# Mutating a nanobody against an anti-sigma factor antagonist

The target was an anti-sigma factor antagonist from Planctomycetota. Its site consisted of helices and neighbouring loops, with hydrophobic side chains lying among charged ones.

Target sequence: MTERQHIVVTIIGELANVRFVDKRITDSANIEDLGEELFSLVTQDRMKHILLNFLGVEFMSSAALNKLITLDKKVKEVGGILRLCCLKDEIMEVFVLTRLNRVFDIRKTEAEALRAFGAES

Starting nanobody (VHH): QVQLQESGGGLVQPGGSLRLSCAASGRSISSDRISWFRQAPGKEREFVAVARRSDENSFYADSVQGRFTVSRDDAKNTVYLQMNSLKPEDTAVYYCAIYKLAGFFELDFYWGQGTQVTVSA

Predicted complex (target, then binder):
Amino acid sequence: MTERQHIVVTIIGELANVRFVDKRITDSANIEDLGEELFSLVTQDRMKHILLNFLGVEFMSSAALNKLITLDKKVKEVGGILRLCCLKDEIMEVFVLTRLNRVFDIRKTEAEALRAFGAES
Amino acid sequence: QVQLQESGGGLVQPGGSLRLSCAASGRSISSDRISWFRQAPGKEREFVAVARRSDENSFYADSVQGRFTVSRDDAKNTVYLQMNSLKPEDTAVYYCAIYKLAGFFELDFYWGQGTQVTVSA
């Protein structure tokens, strides 16, 4: 078994472009590991610009969403920018129901999100 | 024209349980997405849980995860919120609502009238 992480990261200049491995982000043990992987982008890799691409993600638990909130705080503390994109309608509904759409900068497509990062650099 | 009526609220001690009902009339709600919200005095209405057409897609606010469960009874045209391990912080008026996607980041809600839940020693 090849070693696997809960995210796949592609570096585009100074941007970490992140994809999620799992379609359902619900398991409590895996959520702690996911959080550590996400936070390490800021604390270890010193990334300030992060795009979370949710293409293929079908469900997230509230515990997983709390990790995203913590990530957003860490990114802001270093003066960085966190954006989300490609949320499936069911995931977007959860963000609106919980008012997280007001917390995060959410773009419909990856291209849209990448343009936003380009316009700021 | 759908009508929603919540019931089952009351006074309960910490650690106790209640089951709220959201009874619909006027049409079937078996294909609808039904959310539960609550509003404590002096606070904004906040999301509690959503019951979708599949139990696997139910979502819960972090503050109630593991303690509350949504369910449906299509024969009675009713959605339930089972509330266990109740805390004083759960004291609020509880509302159910039908929602539809209205715009890119907007949900259009049709609300019930609310039922009071009070948790105190």
């Amino acid at each position: 078994m090849t070693e696997r992480q809960h995210i796949v990261v592609t570096i585009i200049g100074e941007l970490a472009n992140v994809r999620f491995v799992d379609k359902r982000i619900t398991d409590s043990a895996n959520i702690e590991d996911l959080g550590e992987e996400l936070f390490s982008l800021v604390t270890q890799d010193r990334m300030k610009h992060i795009l979370l691409n949710f293409l293929g993600v079908e469900f997230m638990s509230s515990a997983a969403l709390n990790k995203l909130i913590t990530l957003d705080k860490k990114v802001k503390e270093v003066g960085g920018i966190l954006r989300l994109c490609c949320l499936k309608d069911e995931i977007m509904e959860v963000f609106v129901l919980t008012r997280l759409n007001r917390v995060f900068d959410i773009r419909k497509t990856e291209a849209e999100a990448l343009r936003a990062f380009g316009a700021e650099s | 024209q759908v009508q929603l009526q919540e019931s089952g609220g009351g006074l309960v001690q910490p650690g106790g349980s209640l089951r709220l009902s959201c009874a619909a009339s006027g049409r079937s709600i078996s294909s609808d997405r039904i959310s539960w919200f609550r509003q404590a005095p002096g606070k904004e209405r906040e999301f509690v849980a959503v019951a979708r057409r599949s139990d696997e897609n139910s979502f819960y606010a972090d503050s109630v995860q593991g303690r509350f469960t949504v369910s449906r009874d299509d024969a009675k045209n009713t959605v339930y919120l089972q509330m266990n391990s109740l805390k004083p912080e759960d004291t609020a008026v509880y509302y159910c609502a039908i929602y539809k996607l209205a715009g890119f980041f907007e949900l259009d809600f049709y609300w019930g009238q609310g039922t009071q839940v009070t948790v105190s020693a």

Numbering runs sequentially along each chain, without an antibody scheme. In the starting model, the binder's CDRs and framework gathered around the target helix bearing Glu93 and Leu97.

Nothing was measured in a lab: every structure and every effect was computed. Each design was built on, and compared with, the best design so far.

## 1. p.Tyr99Glu

The p.Tyr99Glu substitution was predicted to reduce affinity sharply and was dropped. In CDR3, Tyr99 had rested against target Glu93 and Leu97. The variant could not be placed reliably, but losing the ring and putting a negative charge beside Glu93 were plausible causes.

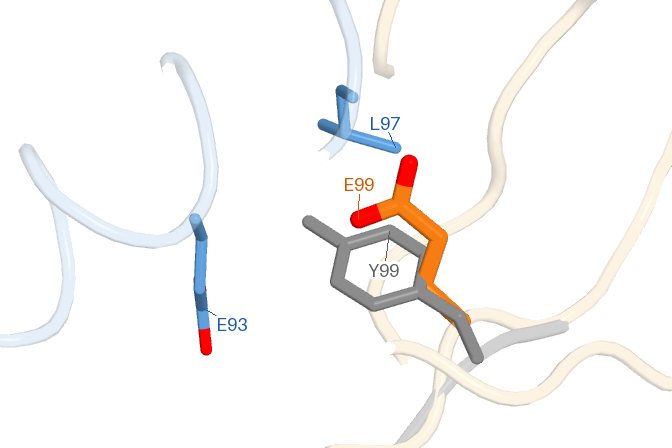
p.Tyr99Glu overlaid on the earlier pose, with the old side chain gray, the new one orange, and target Glu93 and Leu97 blue. Dashes in these pictures mark polar contacts in a single prediction; the description keeps to bonds found in a majority of the models.

## 2. p.Phe105Leu

The p.Phe105Leu variant gained predicted affinity and became the best design so far. This CDR3 position kept target Met92 and Ile106 as partners and exchanged Asn101 for Val96, while binder Leu107 picked up target Glu93. Leucine's shape may have suited this hydrophobic patch better than a flat ring.

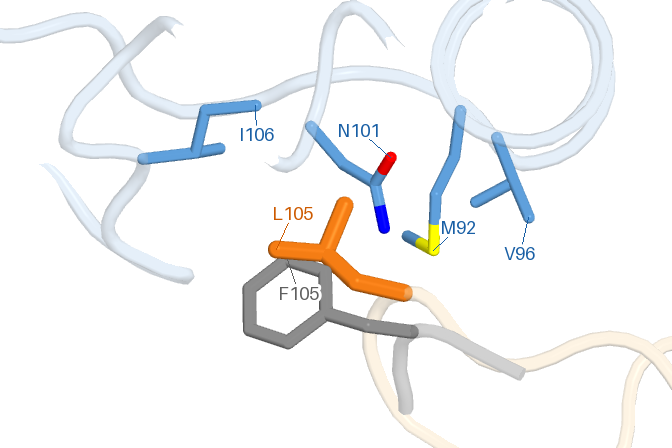
p.Phe105Leu with target Met92, Val96, Asn101 and Ile106.

## 3. p.Asn57Val, p.Leu101Phe, p.Leu107Ala

Carrying p.Asn57Val, p.Leu101Phe and p.Leu107Ala, the binder was expected to bind less readily, so the set was discarded. Val57 in CDR2 met target Phe59, and CDR3 position 101 shifted from target Asp89 to Glu93 and Val96. Nearby Ala107 only grazed target Val96, where leucine had covered Glu93, Val96 and Leu97.

Binder Leu105 gained packing and a backbone hydrogen bond with target Asn101, while binder Arg45 lost its backbone bond to target Arg99. Shrinking Leu107 may have cost the most, but no mutation was isolated.

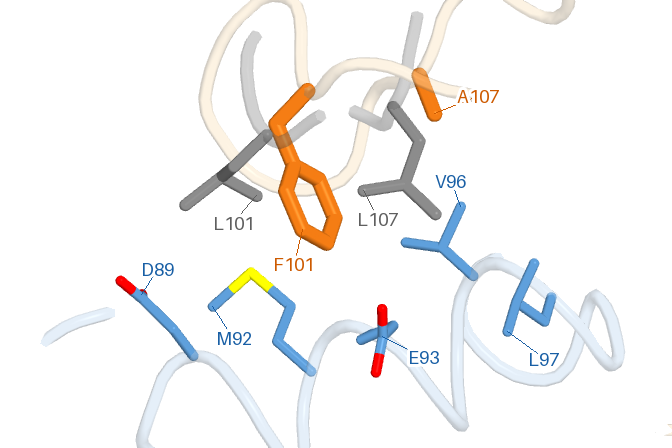
p.Leu101Phe and p.Leu107Ala with target Asp89, Glu93, Val96 and Leu97.

## 4. p.Phe59Leu, p.Leu101His, p.Phe104Val

When p.Phe59Leu, p.Leu101His and p.Phe104Val were introduced, the computed verdict was severe impairment, and none was kept. Binder Phe59, in CDR2, had lain against target Phe59, Ser61, Ser62, Leu65 and Val94. In CDR3, Leu101 had touched target Asp89, and Phe104 had spanned target Met92 and Ile106 through Lys108. No dependable complex emerged, possibly because two broad rings were removed together.

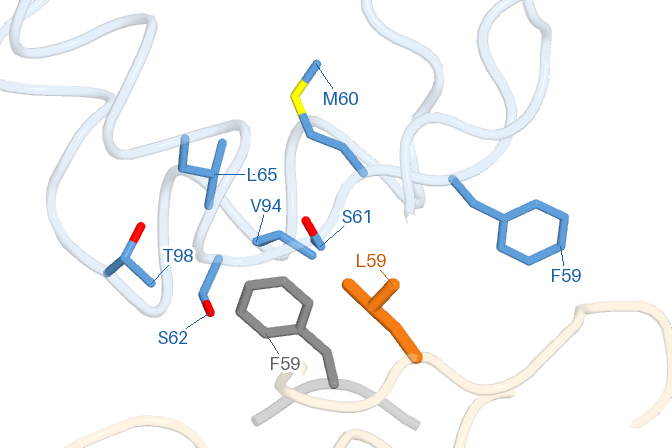
p.Phe59Leu with target Phe59, Ser62, Leu65 and Val94.

## 5. p.Ser31Asn, p.Ser58Asn, p.Ala102Arg

The p.Ser31Asn, p.Ser58Asn and p.Ala102Arg substitutions together enhanced predicted affinity and were carried forward. Positions 31 (CDR1) and 102 (CDR3) made no lasting contact before or after, and position 58 (CDR2) still only brushed target Phe59. The contacts did not explain the gain.

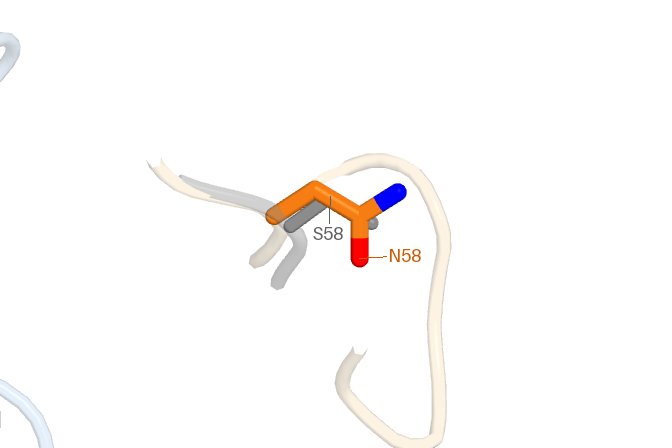
p.Ser58Asn, with no target residue near enough to draw.

## 6. p.Arg52Tyr, p.Tyr99Phe, p.Phe109Thr

The variant with p.Arg52Tyr, p.Tyr99Phe and p.Phe109Thr roughly kept its predicted affinity and was not adopted. In CDR2, Tyr52 preserved arginine's packing on target Glu90 and the hydrogen bond to its backbone, but traded the salt bridge with target Glu93 for a hydrogen bond.

Binder Phe99 still lay against target Glu93 and Leu97, though without tyrosine's hydrogen bond to Glu93. CDR3 position 109 let go of target Leu97, and binder Leu101 gained target Glu93. The ring at position 99 seemed to matter more than its hydroxyl, although opposing effects could have cancelled.

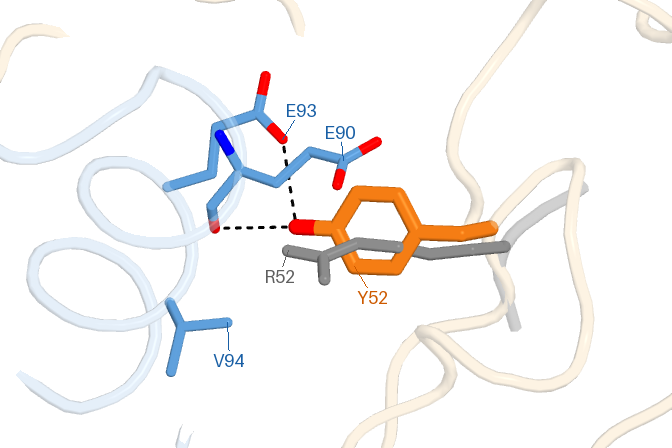
p.Arg52Tyr with target Glu90, Glu93 and Val94.

## 7. p.Tyr99Arg, p.Leu107Ser, p.Phe109Tyr

With p.Tyr99Arg, p.Leu107Ser and p.Phe109Tyr, the binder was predicted to bind far less readily and was set aside. All three original CDR3 residues had touched target Leu97, and the variant had no trustworthy placement. More polar side chains probably covered that leucine poorly, whatever attraction arginine offered target Glu93.

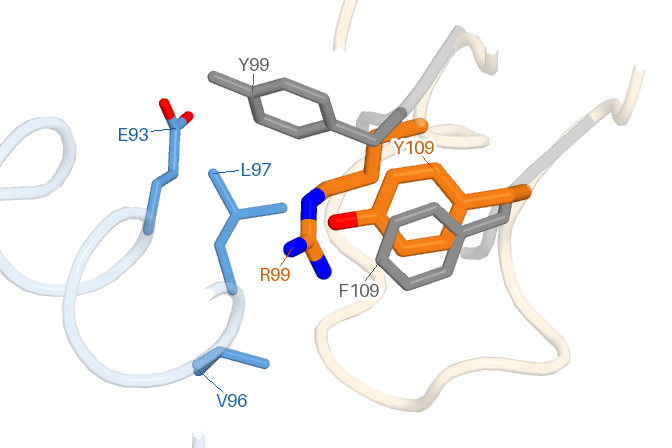
p.Tyr99Arg and p.Phe109Tyr overlaid on the earlier pose, with target Glu93, Val96 and Leu97.

## 8. p.Arg52Val, p.Phe59Gln, p.Leu105Gln

Introducing p.Arg52Val, p.Phe59Gln and p.Leu105Gln greatly impaired modelled binding, and the set was dropped. Binder Val52 lost hold of target Glu90 and Glu93. Binder Gln59 kept target Phe59 and Val94 and hydrogen-bonded to Ser62 and the Met60 backbone, but lost Ser61 and Leu65.

Binder Gln105 kept target Met92 and bonded to Asn101 and the Ile106 backbone, but lost Val96. Binder Leu101 gained target Glu93. The new hydrogen bonds apparently could not repay the lost salt bridge and hydrophobic packing.

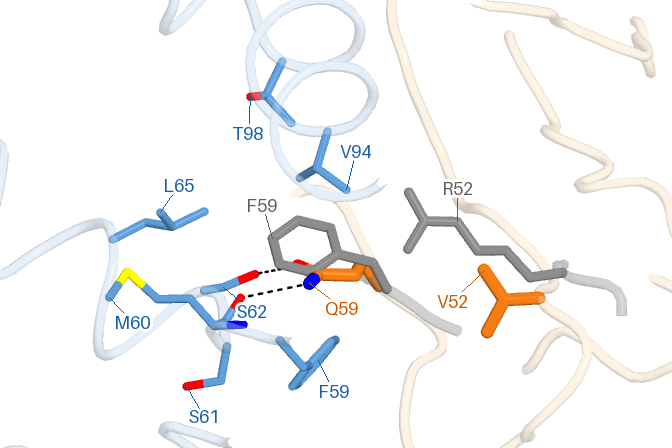
p.Phe59Gln and p.Arg52Val with target Phe59, Met60, Ser62 and Val94.

## 9. p.Phe59Pro, p.Tyr99Leu, p.Leu105Thr

The p.Phe59Pro, p.Tyr99Leu and p.Leu105Thr substitutions strongly reduced predicted affinity and were rejected. The old side chains had packed around target Leu65, Leu97 and Met92, respectively, and the new arrangement was too uncertain to read. Shrinking all three probably removed too much surface, and proline may also have distorted CDR2.

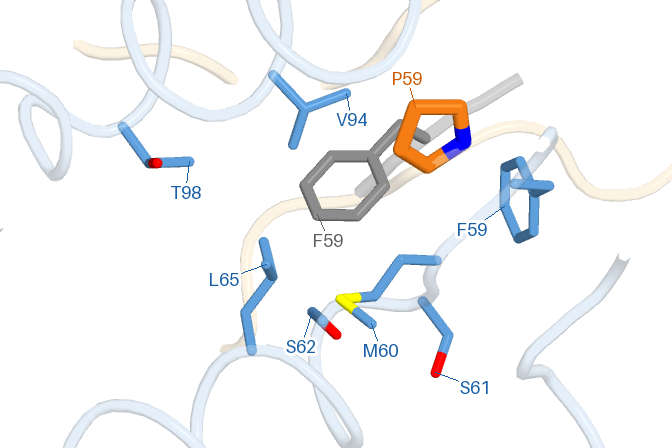
p.Phe59Pro with target Phe59, Ser62, Leu65 and Val94.

## 10. p.Asp55Glu

The p.Asp55Glu variant gained predicted affinity and became the best design so far. This CDR2 mutation lengthened the side chain by one carbon while keeping its charge. Neither residue touched the target consistently, so the contacts left the improvement unexplained.

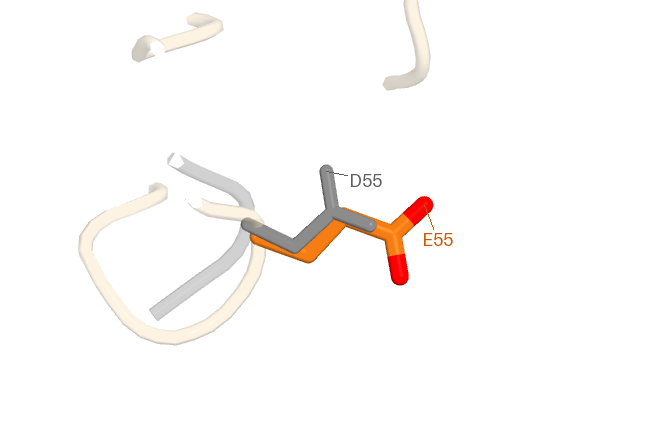
p.Asp55Glu, with no target residue within drawing range.

## 11. p.Phe59Gly

Bearing p.Phe59Gly, the binder was expected to bind much less readily, so phenylalanine stayed. Glycine gave up the ring's contacts with target Phe59, Ser61, Ser62, Leu65 and Val94, although binder Leu101 gained target Glu93. This single mutation suggested that the ring was an anchor, though added backbone flexibility may also have contributed.

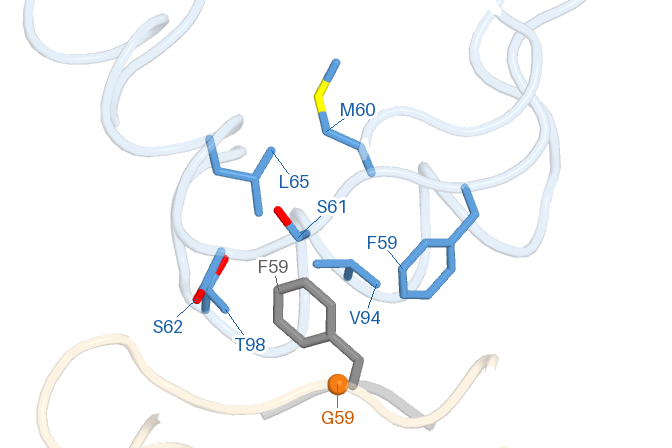
p.Phe59Gly with target Phe59, Ser61, Ser62, Leu65 and Val94.

## 12. p.Phe104Lys

When p.Phe104Lys was introduced, the predicted verdict was impairment, and it was not kept. Phenylalanine had covered target Met92, Ile106, Arg107 and Lys108, whereas lysine merely skimmed Met92 and Val96. Binder Leu101 also lost target Asp89 and Met92, and binder Leu105 lost target Val96. A flexible, positive side chain was probably a poor match for this hydrophobic and basic patch.

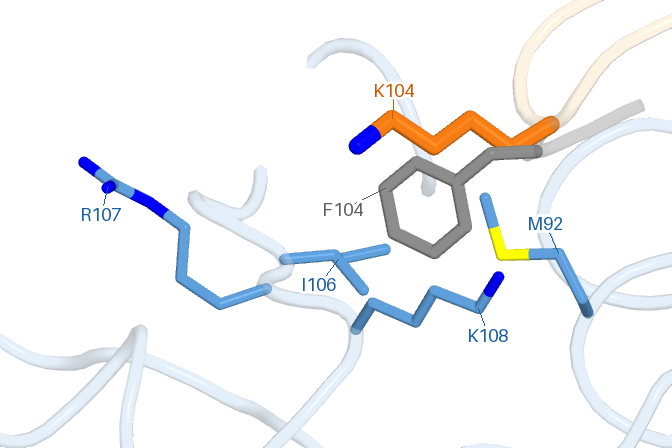
p.Phe104Lys with target Met92, Ile106, Arg107 and Lys108.

## 13. p.Leu105Ile

The p.Leu105Ile substitution reduced computed affinity, so leucine remained. Leucine had reached target Met92, Val96, Asn101 and Ile106, but isoleucine held only Met92, and binder Leu101 lost its own contact with that methionine. Since the two are isomers, branching nearer the backbone was the likely problem.

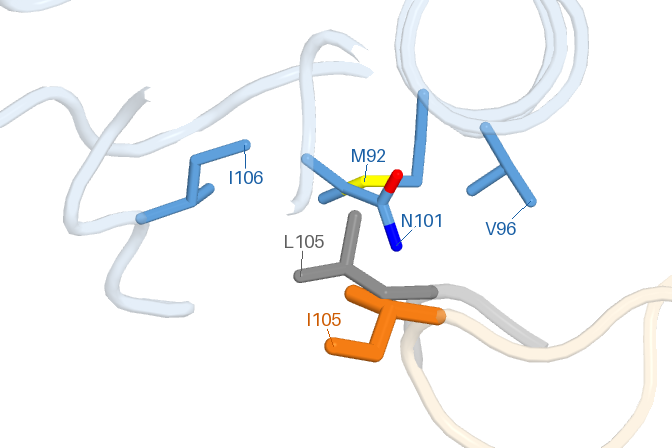
p.Leu105Ile with target Met92, Val96, Asn101 and Ile106.

## 14. p.Leu107Phe

The p.Leu107Phe variant lost predicted affinity and was discarded. The ring kept target Val96 but exchanged Leu97 for Glu93, and binder Leu101 came away from target Asp89 and Met92. Extra bulk may have displaced CDR3.

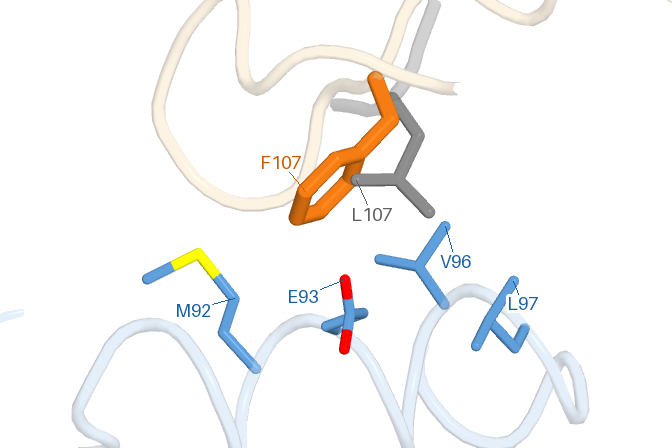
p.Leu107Phe with target Met92, Glu93, Val96 and Leu97.

## 15. p.Leu107Trp

With p.Leu107Trp, the binder was predicted to bind far less readily, and leucine stayed again. Tryptophan likewise touched target Glu93 and Val96 and missed Leu97. Binder Leu101 lost target Asp89, and binder Leu105 lost target Val96, consistent with a larger ring crowding the loop further.

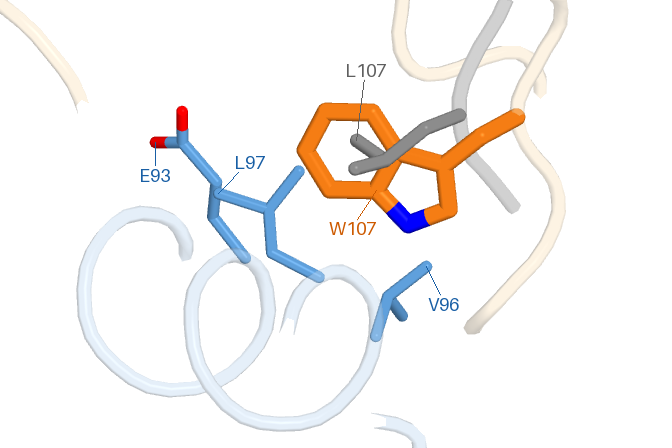
p.Leu107Trp with target Glu93, Val96 and Leu97.

## 16. p.Arg52Lys

Introducing p.Arg52Lys impaired modelled binding, so arginine was retained. Lysine only grazed target Glu90 and Val94, losing the Glu90 backbone bond and the Glu93 salt bridge. Binder Tyr99 also lost its hydrogen bond to target Glu93, while binder Leu107 gained packing there. Reach and hydrogen-bond geometry seemed to count for more than charge, which would also fit tyrosine in design 6.

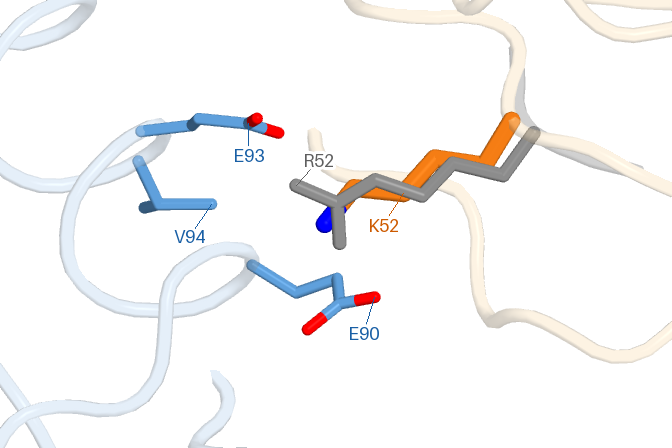
p.Arg52Lys with target Glu90, Glu93 and Val94.

## The final design and what the predictions favored

Design 10 was the best overall, with predicted binding far better than at the start. It carried p.Ser31Asn, p.Asp55Glu, p.Ser58Asn, p.Ala102Arg and p.Phe105Leu.

Final sequence: QVQLQESGGGLVQPGGSLRLSCAASGRSISNDRISWFRQAPGKEREFVAVARRSEENNFYADSVQGRFTVSRDDAKNTVYLQMNSLKPEDTAVYYCAIYKLRGFLELDFYWGQGTQVTVSA

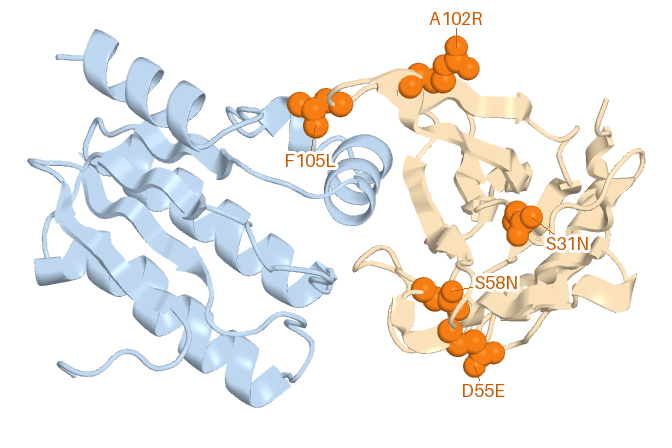
The final complex, with the target pale blue, the binder pale orange and side chains differing from the start as orange spheres.

The predictions favored hydrophobic cover over target Leu97, supplied by binder Tyr99, Leu107 and Phe109 along with the unvaried Phe37, Phe47 and Val50. They favored aromatic rings at binder positions 59, 99 and 104, and leucine at 105 and 107. Position 52 suited a long hydrogen-bond donor, such as arginine, that reached both target Glu90 and Glu93. Salt bridges from binder Arg33 to target Glu93 and from binder Glu44 to target Arg99 were also present, though never tested.

The changes to avoid, by these predictions, were charge at binder positions 99 or 104, loss of the ring at 59, isoleucine at 105, bulky rings at 107 and lysine at 52. Small residues at 107 and polar ones at 59 or 105 also looked unfavorable, but were tried only alongside other mutations.